Biochemist: The target is Drosophila melanogaster RPAC2, a subunit of DNA-directed RNA polymerases I and III: MGALAELAGDEKNGEGSRTFVFTNEGHTLGNALKTIIARYPEVDFCGYTIPHPTEQKLHFRIQSRRDRAIDILKRGLEDLEGLCDHTIVTFEKEMAEFNAMKVEN

The starting antibody Fv, numbered sequentially along each chain, is: VH: EVQLVQSGAEVKKPGESLKISCKGSGYNLTYDYIGWVRQMPGKGLEWMGIIFLYDSRIRYSPSFQGQVTISADKSITTAYLQWSSLKASDTAMYYCARRNVYPDVNTFDLWGQGTLVTVSS VL: DIVMTQTPLSSPVTLGQPASISCRSSQSLYYFYFPNALSWLQQRPGQPPRLLIYEVSNRYSGVPDRFSGSGAGTDFTLKISRVEAEDVGVYYCMQGSPRSATFGGGTKVEIK

Predicted starting complex, target first:
């Protein structure tokens, strides 16, 4: 089961800055999510590290002066989910179209 | 003439179960999100949850988590909203709406006619 | 959770005059891979909701050009340039991420 946690001590920095720890995640999620979130206009900084690659823990940092980091993370994850849904549907529709042309020929 | 067709009005007693449906007419919902929306008498619209028919994954509004069950039968492209034990406060109009995953229009653009549920002793 | 705040709650207007409805979100509605999903719905008396405006300013098919949407950031507006009798009803703003939605409280437009 994947878990999400916040690093201890971050709560003193206001709600706009947090580091999140994802268990059993790595560069795939880290890079994809960073690419999405870094473009949000309210985000001042977004980046990630994998402190101990063998432990499969992803440390993901968000900083914003305007919005809560947790809300930004949630939006980024929803954005990524939608991208995956879009990609899957595009693939399925193209495969169906390809198979239909194959039957016509 | 694409439309969402919902099951008919229901009159129930508290404690009874109920399952209402939403089905595409002239349209295959397999690649769409189907959302459920409650409108209590004289009140506004409340989002209850959503299902992606392709993978059957569900997301509930926090207010409705554990209160209702959303499900689908992909073989007949139908989405369902279900209560295990109805309360009088469940009296409302219930709408389904679809959102296209690969959209020209990136929102809920097709709405069902509504299913009126009345729960009274 | 995103909160959508709509004003006014009621907008009585003289036939042929403009109406303006505001919607404010509690956080930015910008999405990187999917356009901002700020939409406006109309619900005529006794009818289901129908889509008027999507992605802030795009009119849905069949919607008269007297309806227009605008906005940026967290502040959005629906305008009806010349209110007609058929425009009576309740108007909702709606935001939607791919798998969620939030509605404004609604604005009742009526002819005075």
């Amino acid at each position: 089961m994947g878990a999400l946690a916040e690093l201890a001590g971050d709560e003193k920095n206001g709600e706009g800055s947090r580091t999140f720890v994802f268990t059993n995640e790595g560069h795939t999620l880290g890079n994809a999510l960073k690419t999405i979130i870094a473009r949000y206009p309210e985000v001042d900084f977004c980046g990630y590290t994998i402190p101990h690659p063998t432990e499969q823990k992803l440390h993901f940092r968000i900083q914003s002066r305007r919005d809560r980091a947790i809300d930004i993370l949630k939006r980024g994850l929803e954005d990524l989910e939608g991208l995956c849904d879009h990609t899957i549907v595009t693939f399925e529709k193209e495969m169906a179209e390809f198979n239909a042309m194959k039957v016509e020929n | 003439e694409v439309q969402l067709v919902q099951s008919g009005a229901e009159v129930k007693k508290p404690g009874e179960s109920l399952k209402i449906s939403c089905k595409g007419s002239g349209y295959n919902l397999t690649y769409d999100y189907i959302g459920w929306v409650r409108q209590m008498p004289g009140k506004g619209l409340e989002w209850m949850g959503i299902i992606f028919l392709y993978d059957s994954r569900i997301r509930y509004s926090p207010s409705f988590q554990g209160q209702v069950t959303i499900s689908a039968d992909k073989s007949i492209t139908t989405a369902y909203l279900q209560w295990s034990s109805l309360k009088a406060s469940d009296t409302a109009m219930y709408y389904c709406a679809r959102r296209n995953v690969y959209p020209d229009v990136n929102t809920f653009d097709l709405w069902g006619q509504g299913t009126l549920v009345t729960v009274s002793s | 959770d995103i909160v959508m705040t709509q004003t006014p709650l009621s907008s009585p207007v003289t036939l042929g005059q403009p109406a303006s409805i505001s919607c404010r979100s509690s956080q930015s509605l910008y999405y990187f891979y999917f356009p901002n999903a700020l939409s406006w719905l109309q619900q005529r008396p006794g009818q289901p909701p129908r889509l008027l405006i999507y992605e802030v300013s795009n009119r849905y098919s069949g919607v008269p050009d007297r309806f227009s949407g605008s906005g940026a950031g967290t502040d959005f507006t629906l305008k009806i340039s010349r209110v007609e009798a058929e425009d009576v009803g309740v108007y909702y703003c709606m935001q939607g991420s791919p798998r969620s939605a939030t509605f404004g409280g609604g604005t009742k437009v009526e002819i005075k």

Structural biologist: Every structure and effect described here comes from prediction, not measurement.

Biochemist: Is the heavy Y102A plus light F32Y/F34Y variant predicted to be the better binder?

Structural biologist: No, it is predicted comparable, so the start remains the parent. Heavy A102 still touches target H86, and light Y32 keeps the contacts with target I36, R39 and D79. Light Y34 holds target G82 but loses L83 and H86, so the added hydroxyls bring no evident benefit.

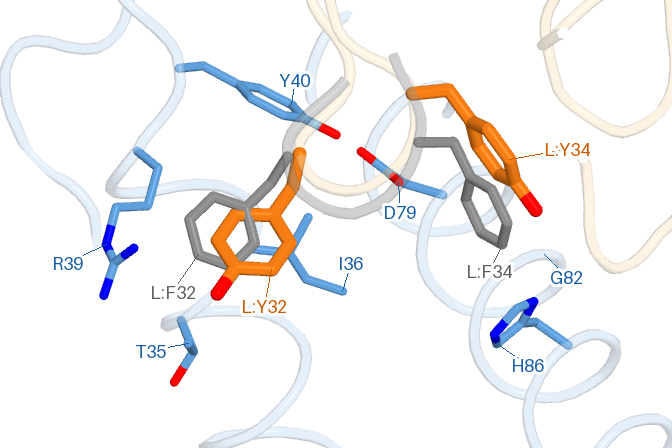
Light F32Y/F34Y near target I36, R39, G82 and H86, with old side chains gray, new ones orange and target residues blue. Only one of the repeated predictions is pictured each time, with dashes for its possible hydrogen bonds; only those that persist from model to model count as bonds in the text.

Biochemist: Does heavy N100D/V101P/T107A hurt binding?

Structural biologist: No, predicted binding is essentially unchanged, and the parent stays. In CDR-H3, heavy D100 forms a salt bridge to target K93 that the neutral asparagine cannot. Heavy P101 keeps the valine's packing against target D85 and V89 but loses H86. Heavy position 107 makes no lasting contact either way.

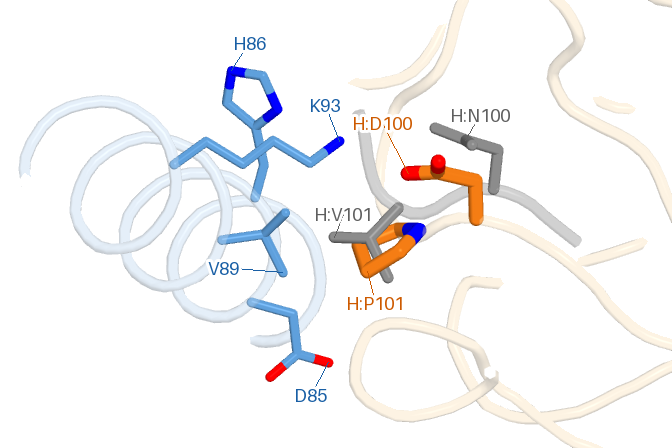
Heavy N100D/V101P beside target D85, H86, V89 and K93.

Biochemist: What is the expected outcome of heavy N100D/V101P with light R99H?

Structural biologist: Likely improved, and this becomes the parent. Heavy D100 again pairs with target K93, and heavy P101 gains a backbone hydrogen bond to target H86. In CDR-L3, light H99 trades arginine's salt bridges to target E81 and D85 for a hydrogen bond to D85, still resting against E81. The previous trial suggests the compact histidine matters, although heavy T107A also differs between them.

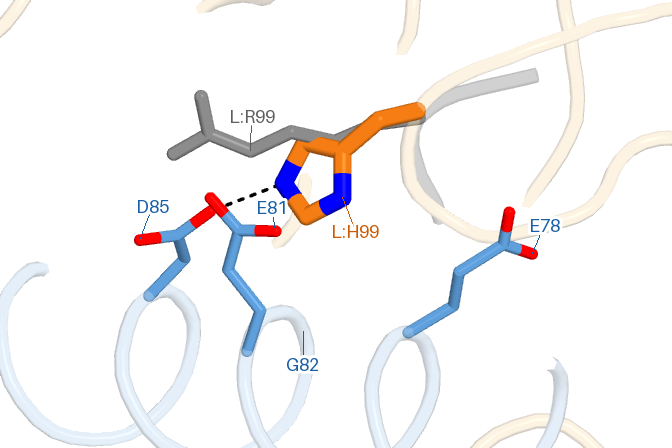
Light R99H among target E78, E81, G82 and D85.

Biochemist: Would heavy Y31Q/Y33N/R59H damage binding?

Structural biologist: It would; predicted binding suffers severely, and the edits are dropped. In the parent, heavy Y31 lies against target V89, E92 and K93, heavy Y33 hydrogen-bonds to target D85, and heavy R59 pairs with target E81. The variant cannot be placed reliably, so its contacts are unknown. Losing two rings and a positive charge together plausibly removes too much.

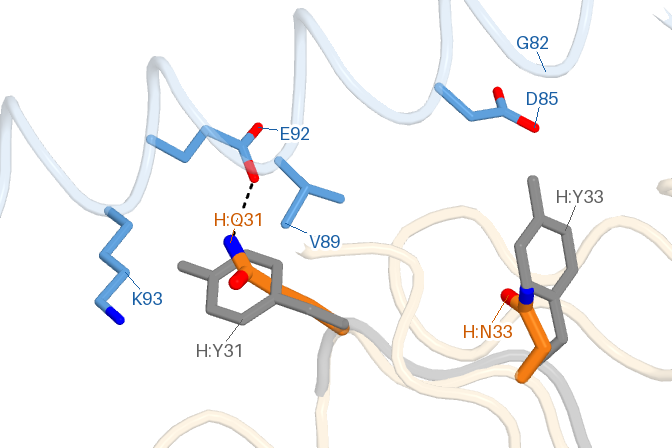
Heavy Y31Q/Y33N with target D85, V89, E92 and K93.

Biochemist: Is heavy Y102A with light Y60F predicted to bind better?

Structural biologist: No, it is predicted comparable, and the parent stands. Heavy Y102 leans on target T90 and K93, whereas alanine only grazes that helix, so the ring appears dispensable. Light position 60, in CDR-L2, has no stable contact with either side chain.

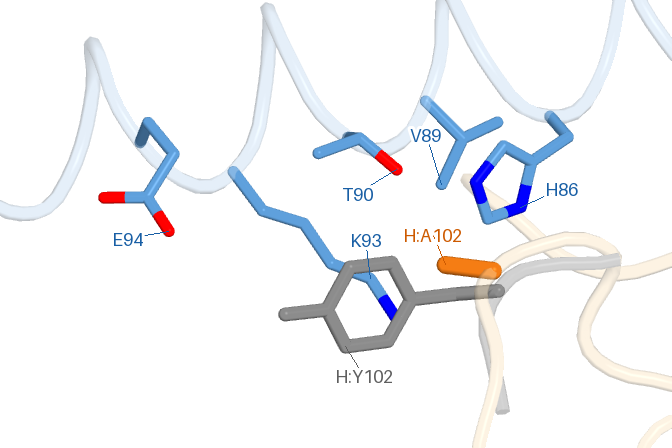
Heavy Y102A beside target H86, V89, T90 and K93.

Biochemist: Does heavy Y54L/Y102A with light Y30F hurt binding?

Structural biologist: No, modelled binding hardly changes, and the parent is retained. Heavy L54 loses tyrosine's hydrogen bond to target E92 but still packs there, exchanging I88 for V89. Heavy A102 again makes only glancing contact. Light F30 preserves the packing against target Y40 and P41 and the backbone hydrogen bond to R75, neither of which needs a hydroxyl.

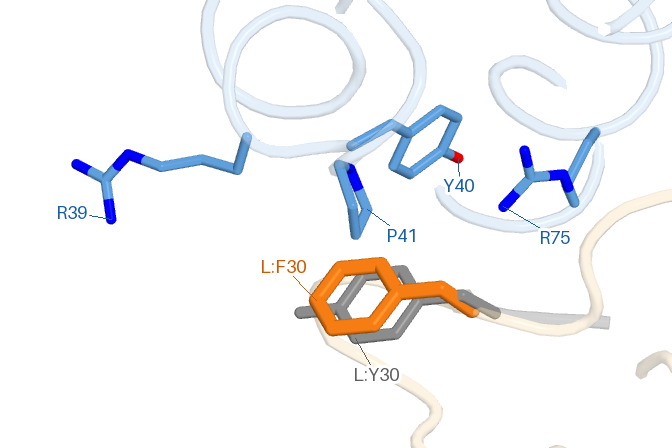
Light Y30F near target R39, Y40, P41 and R75.

Biochemist: What should we expect from heavy Y31A with light Y30Q/F32Y?

Structural biologist: Binding is likely impaired, so the parent stays. Heavy A31 reaches target V89 but no longer E92 or K93, and heavy D100 loses its salt bridge. Light Q30 gives up target Y40, while light Y32 keeps its contacts. I suspect the two missing rings, though their effects cannot be separated.

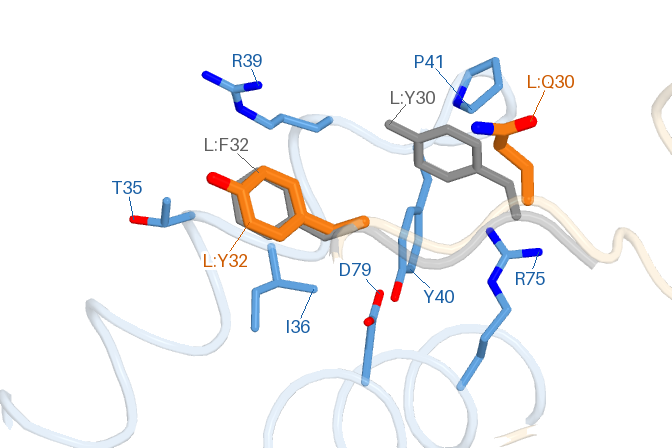
Light Y30Q/F32Y with target I36, R39, Y40, P41 and R75.

Biochemist: Assess whether heavy R57K with light Q27R/Y30F damages binding.

Structural biologist: It does; computed binding falls sharply, and nothing carries forward. In the parent, heavy R57 bridges target E81 and D85, and light Q27 skims target D67 and D71. No trustworthy arrangement emerges for the variant. Light Y30F is tolerated in an earlier trial, which points toward the other edits. Lysine may be unable to span two carboxylates as arginine does, but light R27 could also be responsible.

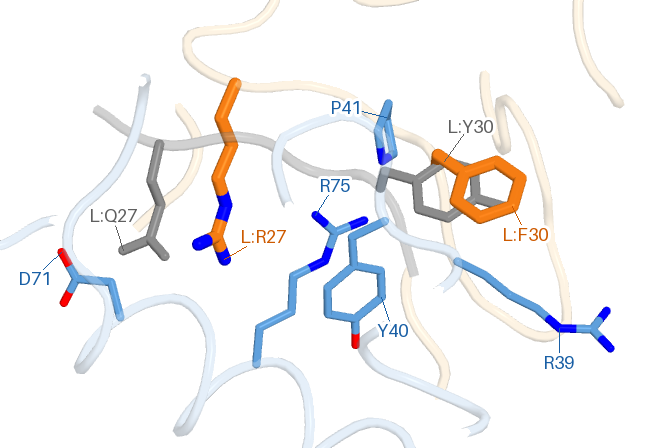
Light Q27R/Y30F near target Y40, P41, D71 and R75.

Biochemist: Is heavy Y102A/D104P with light G96N predicted to be the better binder?

Structural biologist: Yes, predicted slightly better, making it the new parent. Heavy A102 gives up close packing against target T90 and K93, and neither heavy 104 nor light 96 engages the target before or after. Elsewhere, light S28 gains a backbone hydrogen bond to target R75, and light F32 reaches target T35. Adding proline and removing glycine might steady the loops, but that is conjecture.

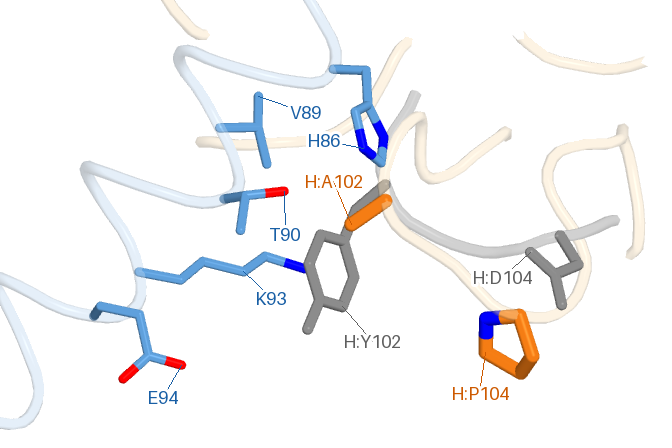
Heavy Y102A/D104P with target H86, V89, T90 and K93.

Biochemist: Does heavy Y54L/D100S/P101V hurt binding?

Structural biologist: No, predicted binding is about the same, and the parent is kept. Heavy L54 loses the hydrogen bond to target E92, heavy S100 the salt bridge to target K93, and heavy V101 the backbone bond to target H86. Both leucine and valine pack against target V89, so these polar links seem replaceable while nonpolar contact remains.

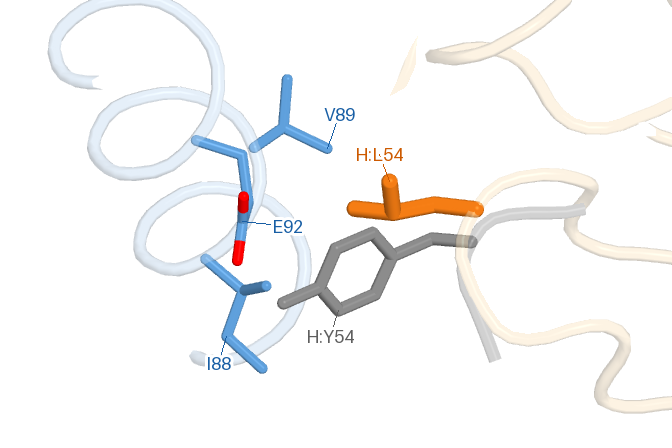
Heavy Y54L beside target I88, V89 and E92.

Biochemist: How is heavy D100N/P101V with light H99R expected to compare with the parent?

Structural biologist: Likely impaired, so these reversions are set aside. The heavy chain again loses its salt bridge to target K93 and backbone bond to H86, while light R99 regains salt bridges to target E81 and D85. Since the previous trial tolerates similar heavy-chain losses, arginine is the likelier cause. Complementary charge alone apparently does not ensure a good fit.

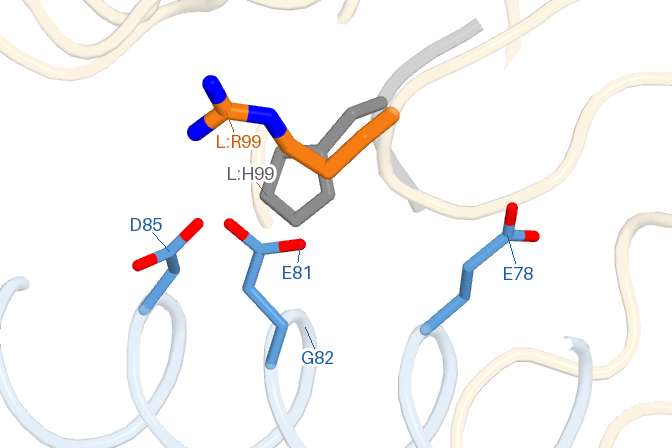
Light H99R among target E78, E81, G82 and D85.

Biochemist: Would heavy P103D with light P35G damage binding?

Structural biologist: It wouldn't; predicted binding improves, and this becomes the parent. Heavy P103 touches target H86, whereas the aspartate has no steady partner, and light position 35 has none in either form. Heavy A102 now settles against target V89, but the contacts hardly explain the gain. Removing two prolines may let the loops adopt more suitable shapes.

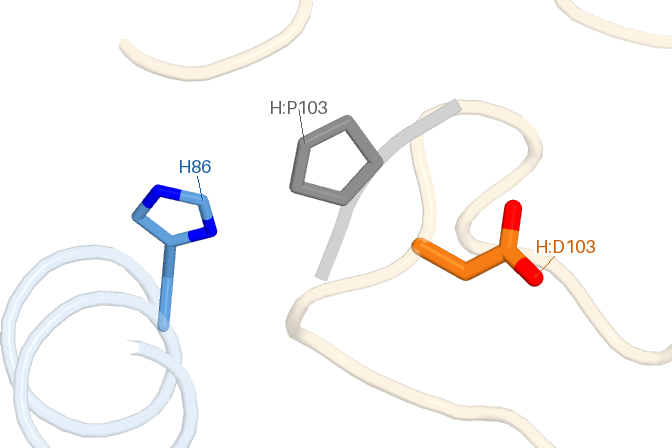
Heavy P103D with target H86.

Biochemist: Is heavy F52H with light F32W/P98H predicted to bind better?

Structural biologist: No, it is predicted worse, and the parent stays. Heavy F52 covers target D85 and V89, while histidine scarcely reaches D85. Light W32 loses target T35. Light H98 adds contacts with target E81 and D85, including a hydrogen bond, yet heavy R59 loses its bridges to target E78 and E81. The additions may disturb an already well-matched patch.

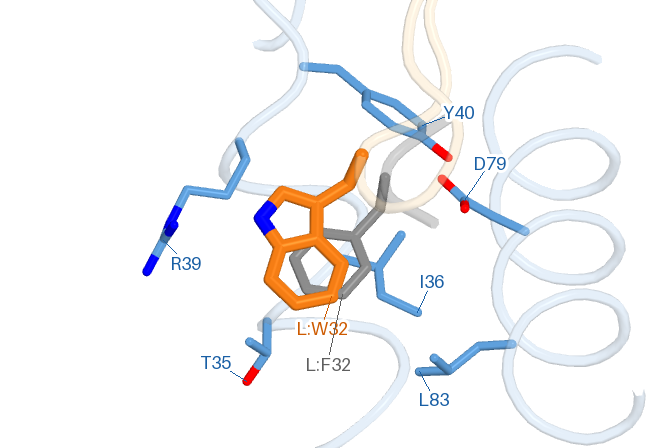
Light F32W near target T35, I36, R39 and D79.

Biochemist: Does light L29R/Y33F hurt binding?

Structural biologist: No, computed binding is essentially unchanged, and neither edit is kept. Light F33 retains the backbone hydrogen bond to target D79 and packing against L83 and H86, though not G82, so the hydroxyl looks optional. Light R29 replaces a noncontacting leucine and puts positive charge near target R75, without an evident net penalty.

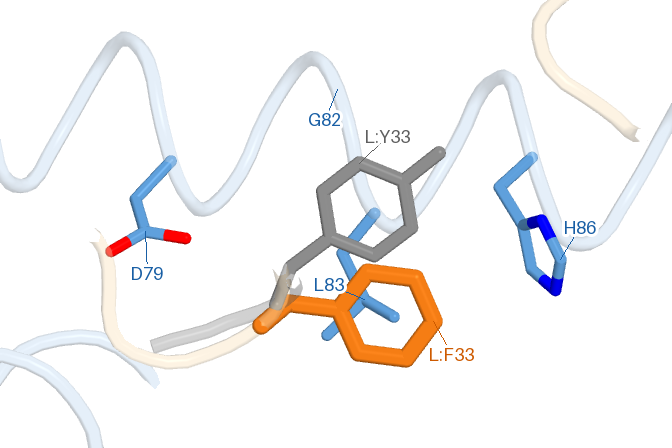
Light Y33F beside target D79, G82, L83 and H86.

Biochemist: What is the expected outcome of heavy Y54V with light Y33P/H99R?

Structural biologist: Likely impaired relative to the parent, which stays. Heavy V54 loses target E92 and only brushes I88 and V89. Light P33 loses all the tyrosine's contacts, including the backbone bond to target D79, consistent with proline lacking an amide hydrogen. Light R99 replaces hydrogen bonds to target E78 and D85 with salt bridges to E81 and D85. Any of the three could contribute.

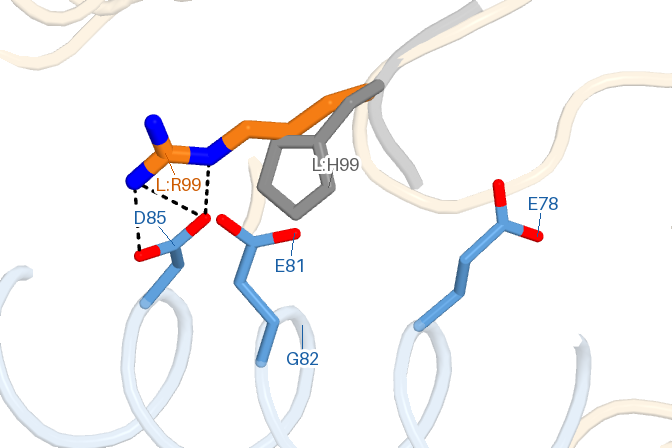
Light H99R with target E78, E81, G82 and D85.

Biochemist: Assess whether heavy A102Y with light Y33F/H99R damages binding.

Structural biologist: It does; modelled binding suffers, and the edits are dropped. Heavy Y102 gains a backbone bond to target H86 and packing against T90 and K93, and light F33 keeps most contacts. Light R99 pairs with target E81 but loses histidine's hydrogen bonds. The other two exchanges appear nearly neutral in earlier trials, so suspicion again falls on arginine.

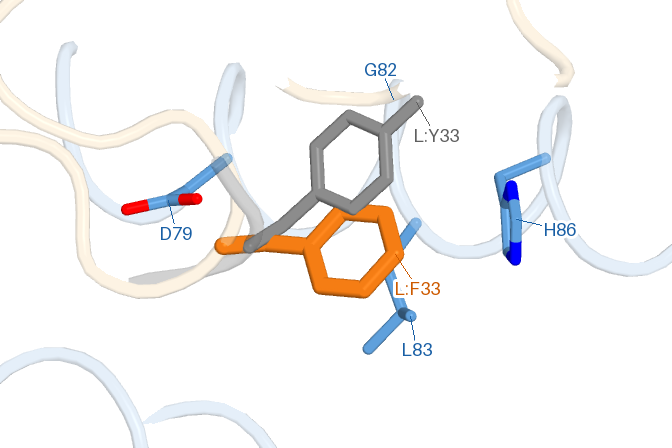
Light Y33F near target D79, G82, L83 and H86.

Biochemist: Is heavy Y33N with light Y33V predicted to be the better binder?

Structural biologist: No, predicted worse, so the parent stands. Heavy N33 loses both the hydrogen bond and the packing at target D85, and heavy F52 comes away from target D85 and V89. Light V33 keeps target D79, G82 and L83 but misses H86. The shorter side chains probably cover the helix less well, though neither is tested alone.

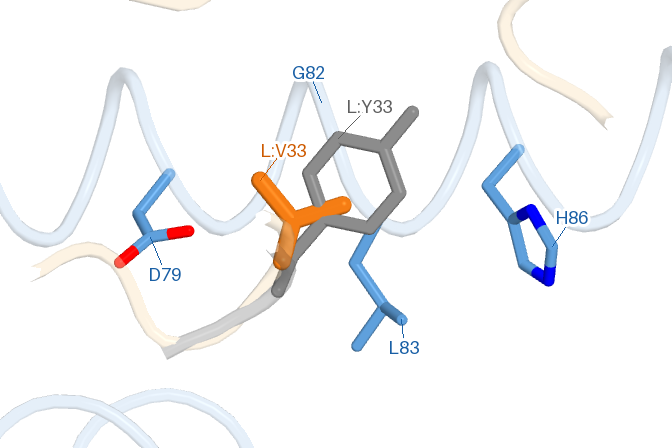
Light Y33V beside target D79, G82, L83 and H86.

Biochemist: Which design ranks best overall?

Structural biologist: The one carrying heavy N100D/V101P/Y102A/P103D/D104P and light P35G/G96N/R99H. It is predicted to bind far better than the start, with a confidently modelled interface.

Its sequence is: VH: EVQLVQSGAEVKKPGESLKISCKGSGYNLTYDYIGWVRQMPGKGLEWMGIIFLYDSRIRYSPSFQGQVTISADKSITTAYLQWSSLKASDTAMYYCARRDPADPVNTFDLWGQGTLVTVSS VL: DIVMTQTPLSSPVTLGQPASISCRSSQSLYYFYFGNALSWLQQRPGQPPRLLIYEVSNRYSGVPDRFSGSGAGTDFTLKISRVEAEDVGVYYCMQNSPHSATFGGGTKVEIK

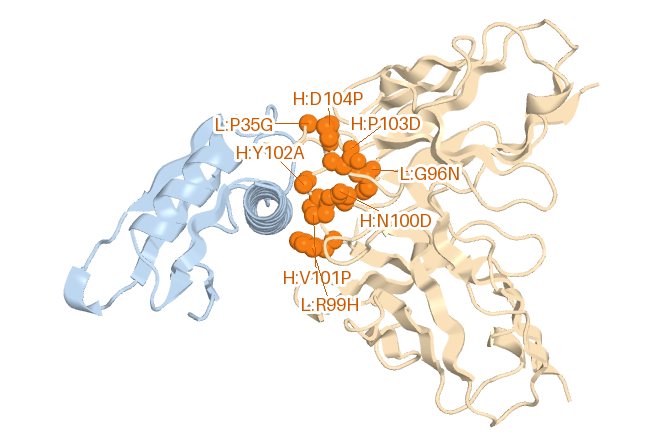
The whole final complex, with the target pale blue, the binder pale orange and side chains that differ from the start as orange spheres.

Biochemist: What does this target want from a binder?

Structural biologist: The predictions favor aromatic cover over two patches. Heavy Y31, Y33, F52 and Y54 lie along the target helix from D85 to K93, with leucine tolerated at heavy 54. Light Y30, Y31, F32 and Y33 cover target residues from T35 to P41 and from R75 to H86, adding backbone hydrogen bonds to R75 and D79. Either phenylalanine or tyrosine seems acceptable at light 30, 32 and 33.

For target E78, E81 and D85, they favor arginines at heavy 57 and 59, with proline at light 98 and a hydrogen-bonding histidine at light 99. In CDR-H3, a compact nonpolar residue at heavy 101 meets target V89, and alanine suffices at heavy 102. Loop positions without steady contacts also matter, with heavy D103 and light G35 favored as a pair over prolines.

They argue against replacing the main rings with small or polar side chains, proline at light 33, and arginine at light 99, however attractive its charge looks. Because every trial combines edits, each single-position preference remains an inference.